The target was a muconolactone isomerase domain-containing protein from Archaea.

Target sequence: MLYLVIDRVRINFEPTDVSLAQLKMLAQTFKMYEDYKAAGKLKAAYAFADTPGGISIWDVENNEELQRILFLLPSMPFMEREVKPLTSMESVNSIVHELTEIVKSMPSKPSV

Starting minibinder sequence: MSRREGLLKLSEEELRKYIEQSVDLIGDNPEAIARFIEYGREYLDEESFEEFLRILREVLRER

All structures and binding outcomes described here were computed rather than measured.

The first step combined p.Gln21Met and p.Phe36Val, and was likely an improvement. In the binder's first helix, Gln21 had only grazed the target's Gln28 and Pro74, whereas methionine lay against both and reached Met32. In the second helix, valine kept the contact that phenylalanine had made with target Pro77. Binder Leu25 gained contacts with Gln28 and Pro74, while binder Tyr18 lost a backbone hydrogen bond to target Phe71. Greater nonpolar coverage may have helped, but neither replacement could be credited alone. Both entered the template, the best design so far.

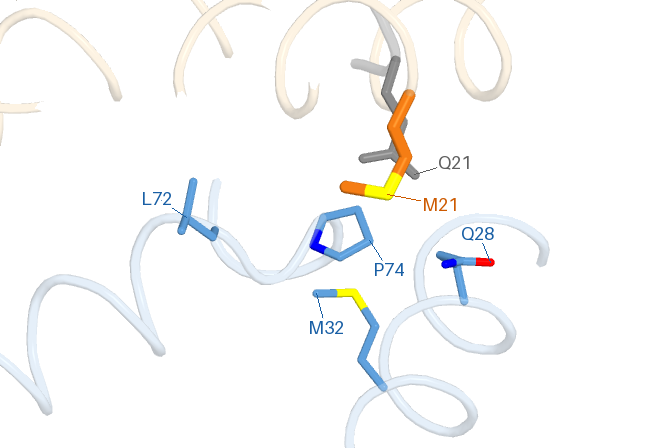
The p.Gln21Met replacement beside target Gln28, Met32, Leu72 and Pro74, with the old side chain in gray, the new one in orange and target residues in blue. Throughout, dashed lines are the polar contacts of just the one model drawn; the text goes by what most predictions agree on, which may be fewer bonds.

In terms of binding the target, p.Tyr18Ile presumably made the binder inferior to the template. Tyrosine had rested on the target's Phe71 and Leu72 from the first helix; isoleucine touched Leu72 and Pro74 but no longer Phe71. Some of the packing gained by binder Met21 and Leu25 also disappeared. A short, branched side chain apparently covered this patch less well than a ring, and Tyr18 was kept.

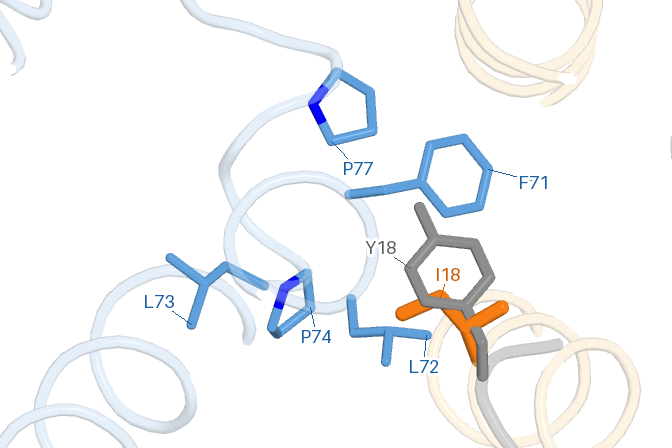
The p.Tyr18Ile replacement near target Phe71, Leu72 and Pro74.

Predicted affinity for the target fell after p.Tyr39Trp. From the second helix, tyrosine had packed against the target's Phe71, Met76 and Pro77 and formed hydrogen bonds with the backbone of Leu70 and Phe71. Tryptophan retained the packing and the bond to Phe71, but not that to Leu70, and binder Tyr43 lost its packing against target Arg81. The larger ring system may have fitted awkwardly, and it was not adopted.

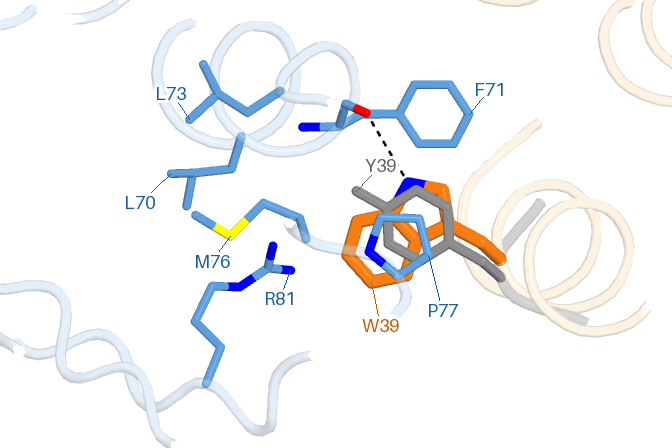
The p.Tyr39Trp replacement among target Leu70, Phe71, Met76, Pro77 and Arg81.

The replacement p.Leu8Met was likely neutral. In the loop preceding the binder's first helix, methionine met the same target residues as leucine: Gln67, Arg68 and Phe71. Both side chains are nonpolar and similar in volume, which plausibly made them interchangeable. The template kept Leu8.

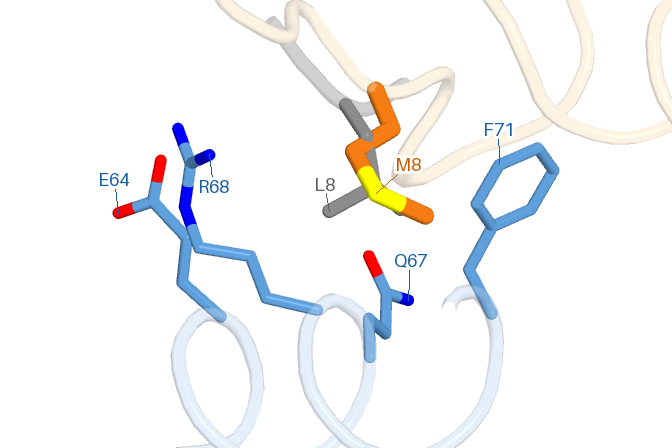
The p.Leu8Met replacement beside target Gln67, Arg68 and Phe71.

With p.Ile26Phe, the binder was presumably superior to the template in binding the target. Isoleucine in the first helix had touched the target's Ala21 and Met25, while phenylalanine touched Met25 and Phe78. Binder Met21 and Leu25 lost their respective contacts with target Met32 and Gln28. The ring offered a nonpolar partner for Phe78, although this exchange of contacts did not establish the cause of the gain. Phe26 was carried forward.

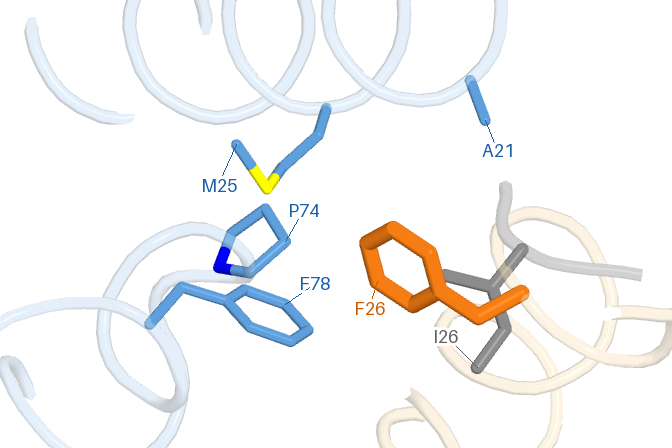
The p.Ile26Phe replacement near target Ala21, Met25 and Phe78.

Computed affinity dropped sharply after p.Tyr39Met. Methionine still reached the target's Phe71, Met76 and Pro77, but made neither of tyrosine's backbone hydrogen bonds. Binder Arg35 also lost its packing and hydrogen bond at target Pro77, and binder Tyr43 shifted its packing from target Arg81 to Met76. A flexible chain perhaps supported these neighbors less well than a rigid ring. Tyr39 remained.

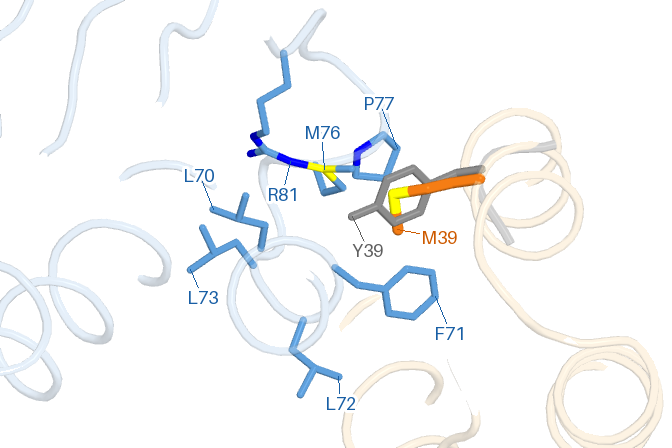
The p.Tyr39Met replacement among target Leu70, Phe71, Met76 and Pro77.

The next step, p.Glu62Ala, likely made no difference. Neither residue had a lasting contact with the target from this position in the binder's third helix, so removing the charge probably mattered little at the interface. The template was unchanged.

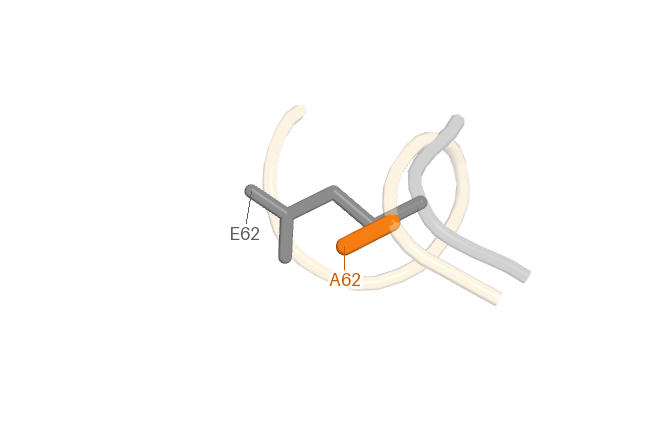
The p.Glu62Ala replacement, with no target residue near enough to be drawn.

As a partner for the target, the p.Tyr18Val binder was presumably far inferior to the template. Valine touched the target's Phe71 and Leu72, as tyrosine had, while binder Arg35 lost its packing against target Pro77. Taken with the isoleucine result, this suggested that reaching the same residues was insufficient and that the broad surface of the ring mattered. Valine was rejected.

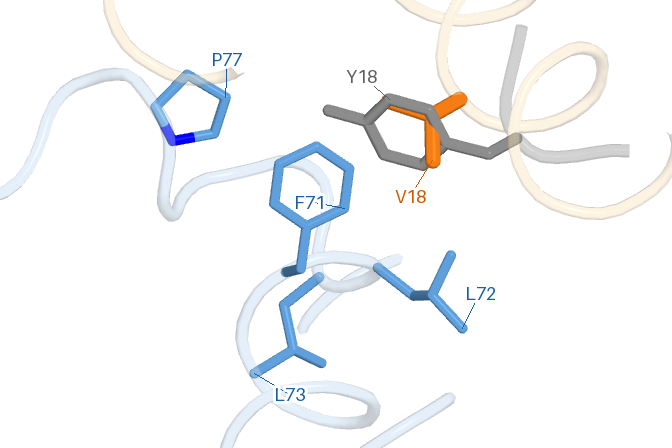
The p.Tyr18Val replacement near target Phe71, Leu72 and Pro77.

Modelled affinity was greatly reduced after p.Arg35Ser. Arginine, in the second helix, had lain against the target's Arg10, Pro77 and Phe78 and formed a hydrogen bond with the Pro77 backbone. Serine retained only the contact with Phe78. Although the replacement removed a positive charge close to that of Arg10, arginine's reach and hydrogen bonding apparently outweighed any repulsion. Arg35 stayed in the template.

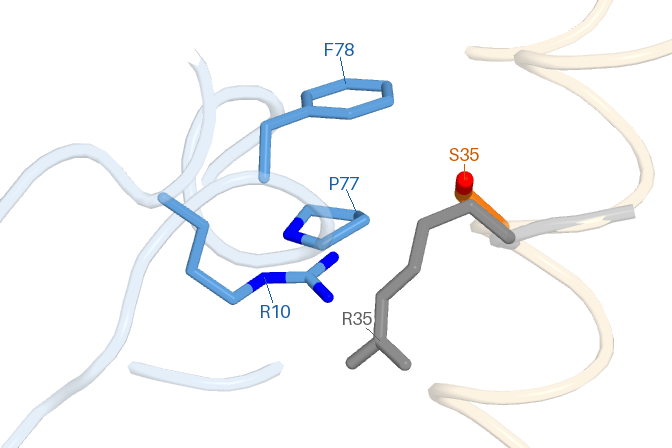
The p.Arg35Ser replacement beside target Arg10, Pro77 and Phe78.

The replacement p.Leu8Phe was likely a major setback. Like leucine, phenylalanine contacted the target's Gln67, Arg68 and Phe71, so the contacts did not explain the loss. Since methionine had been tolerated, the bulk or rigidity of a ring may have been unsuitable in this loop. Leucine was retained.

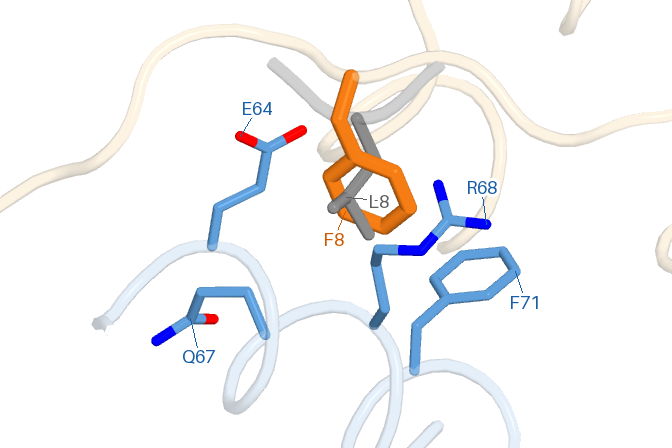
The p.Leu8Phe replacement beside target Gln67, Arg68 and Phe71.

For binding the target, p.Tyr39Thr presumably left the binder weaker than the template. Threonine kept contact with the target's Phe71 and Pro77, but lost Met76 and the backbone hydrogen bonds. Binder Tyr43 picked up Met76, while binder Arg35 ceased to pack against Pro77. Threonine was probably too small to fill the site, although the contacts left unclear why it fared less poorly than methionine. It was not adopted.

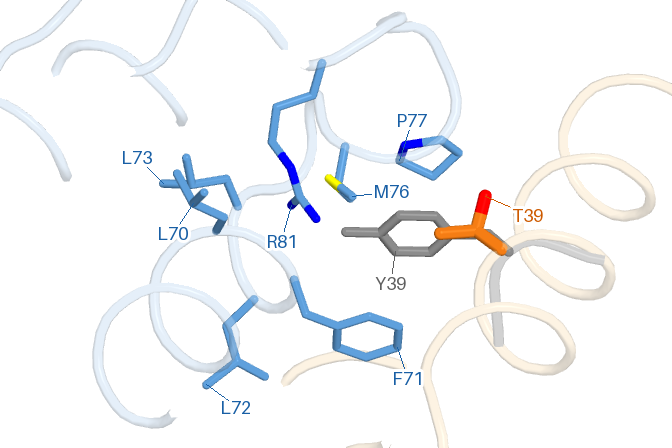
The p.Tyr39Thr replacement among target Phe71, Met76 and Pro77.

Predicted affinity was essentially unchanged after p.Phe26Thr. Threonine held the target's Met25 but not Phe78, and binder Val36 lost touch with target Pro77. Meanwhile, binder Met21 and Leu25 regained target Met32 and Gln28, respectively, which may have compensated. An aromatic ring thus appeared nonessential at position 26, despite its earlier advantage over isoleucine. The template kept Phe26.

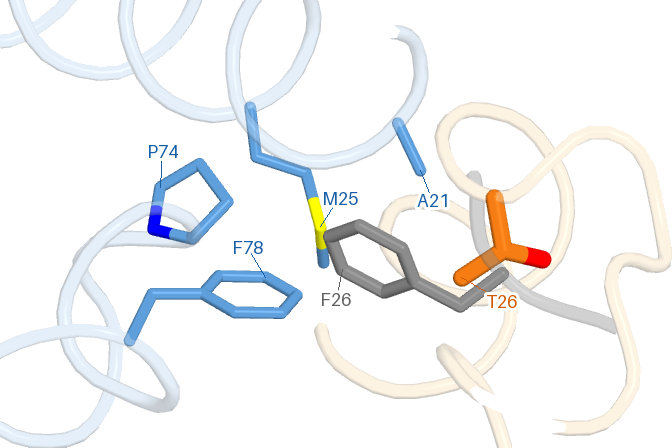
The p.Phe26Thr replacement near target Ala21, Met25 and Phe78.

Introducing p.Gly40Glu was likely a severe setback. Glycine in the second helix had been just within reach of the target's Phe71. With glutamate, the complex could not be modelled reliably, so no new contacts could be assigned. A long, charged side chain may have crowded the aromatic ring or disturbed the binder's own packing. Gly40 was preserved.

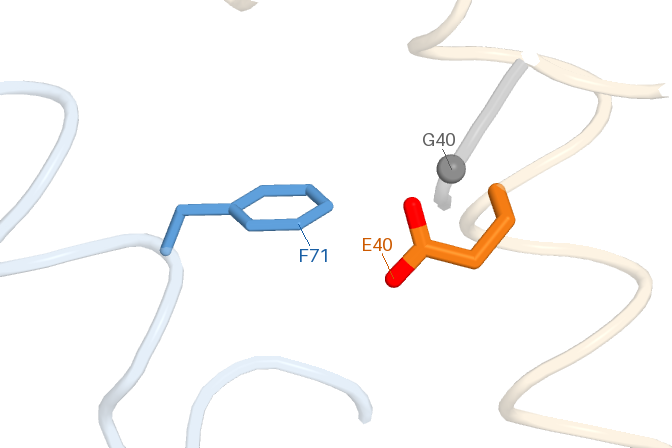
The p.Gly40Glu replacement near target Phe71.

Together, p.Leu10Tyr and p.Phe26Val presumably made the binder much poorer than the template at binding the target. In the loop, tyrosine kept leucine's contacts with target Arg68 and Phe71 and added Leu72, while valine at position 26 touched target Ala21 and Met25 but not Phe78. Binder Leu8 and Tyr18 both lost contact with Phe71. The added tyrosine may have displaced these neighbors, but the replacements were not tested separately. Neither was kept.

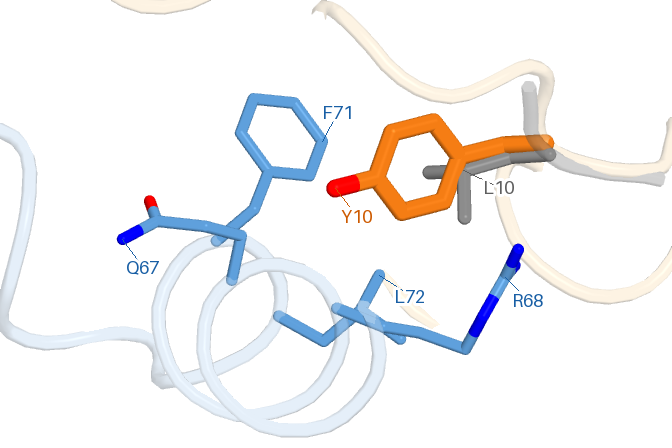
The p.Leu10Tyr replacement beside target Arg68, Phe71 and Leu72.

Computed affinity declined after the pairing of p.Arg4Glu and p.Leu44Thr. Near the binder's amino terminus, arginine had brushed the target's Asn63 and Gln67, whereas glutamate made no persistent contact. In the loop after the second helix, threonine still touched target Phe71, which binder Phe52 now also reached. Either the charge reversal or the smaller, more polar residue beside Phe71 could have been responsible. Both were discarded.

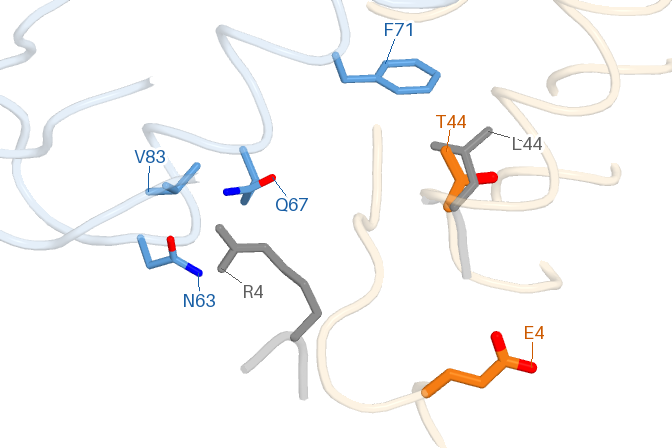
The p.Arg4Glu and p.Leu44Thr replacements, with target Asn63, Gln67, Phe71 and Val83.

The replacement p.Ser22Met was likely beneficial. Serine in the first helix had made no sustained contact with the target, whereas methionine extended to its Pro74 and Phe78. Binder Arg35 also gained contact with target Phe13. A long, flexible, nonpolar side chain appeared well suited to covering these two hydrophobic rings, and Met22 joined the template.

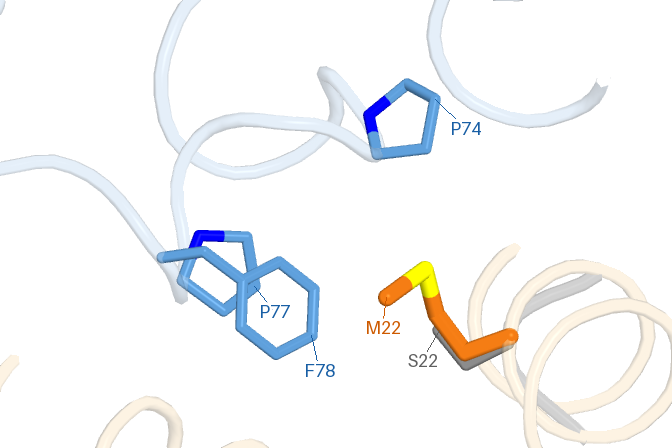
The p.Ser22Met replacement near target Pro74, Pro77 and Phe78.

In its binding of the target, the p.Glu14Asp variant was presumably on par with the template. Aspartate preserved the salt bridge from the first helix to target Arg68 and added a contact with Leu72. The negative charge probably mattered more than the length of the side chain. Glu14 was left in place.

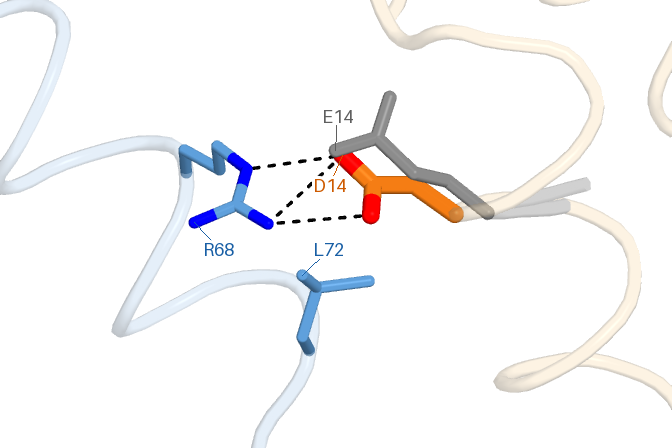
The p.Glu14Asp replacement beside target Arg68 and Leu72.

Expected affinity fell steeply after p.Leu8Glu and p.Phe26Tyr were made together. Glutamate lost leucine's contacts with the target's Gln67, Arg68 and Phe71, although binder Leu7 moved onto Phe71. Tyrosine touched target Ala21, Met25 and Phe78, as phenylalanine did in this template, but binder Met22 lost Phe78. Placing a charge at a nonpolar contact was a plausible cause, though the added hydroxyl could not be excluded. Neither replacement was carried forward.

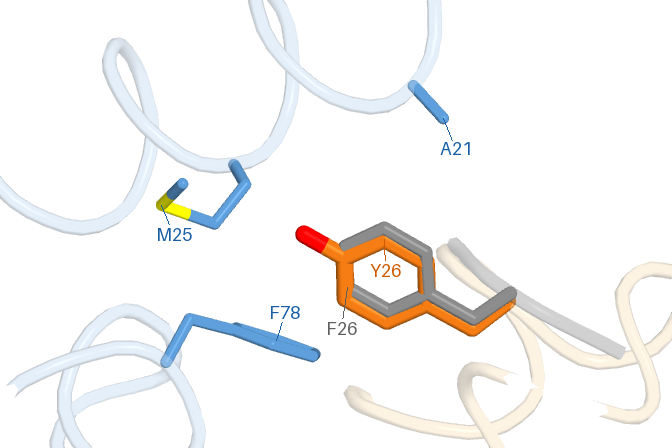
The p.Phe26Tyr replacement near target Ala21, Met25 and Phe78.

The replacement p.Tyr39Phe likely left binding much as it was. Phenylalanine kept the packing against the target's Phe71, Met76 and Pro77 without the hydrogen bonds to the Leu70 and Phe71 backbone. Given the losses with tryptophan, methionine and threonine, the fit of a six-membered aromatic ring seemed more important than the hydroxyl. The template retained Tyr39.

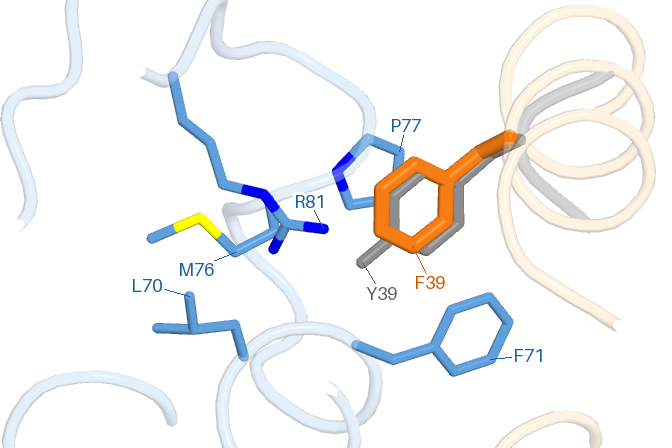
The p.Tyr39Phe replacement among target Leu70, Phe71, Met76 and Pro77.

The best design overall carried p.Gln21Met, p.Ser22Met, p.Ile26Phe and p.Phe36Val. It was predicted to bind far better than the starting design, and its interface was modelled with confidence.

Final sequence: MSRREGLLKLSEEELRKYIEMMVDLFGDNPEAIARVIEYGREYLDEESFEEFLRILREVLRER

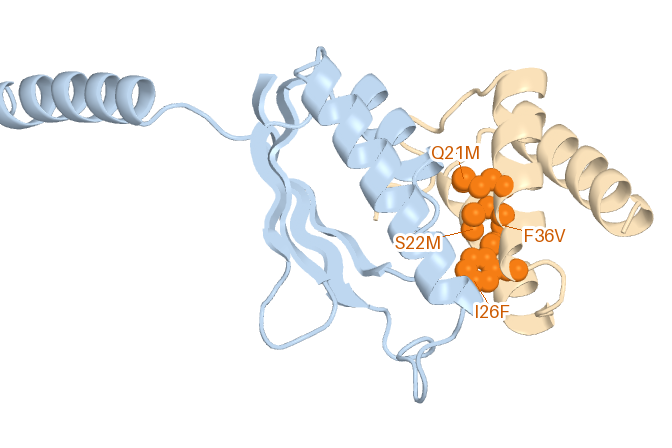
The whole final complex, with the target in pale blue, the binder in pale orange and the side chains that differ from the start as orange spheres.

Overall, the predictions favored close, largely nonpolar coverage of two neighboring regions of the target. Around target Phe71, the binder contributed Leu8, Leu10, Tyr18, Tyr39, Tyr43 and Leu44. The preferred side chains were leucine or methionine at position 8, tyrosine at 18, and tyrosine or phenylalanine at 39. At the edge of this region, either acidic residue at binder position 14 paired with target Arg68. Around target Pro74, Pro77 and Phe78, the predictions favored methionine at binder position 22 and arginine at 35, despite the nearby like charge. Met21 and Val36 were supported only as a pair, while position 26 accepted threonine about as well as phenylalanine.

The predictions argued against small, branched residues at binder position 18, a ring at 8, tryptophan or the tested nonaromatic residues at 39, serine at 35, and glutamate in place of Gly40. Tyrosine at 10, glutamate at 8 and threonine at 44 also warranted caution, although each appeared only alongside another replacement. Touching the same target residues did not ensure the same predicted binding; the size and shape of the side chain appeared to matter as well.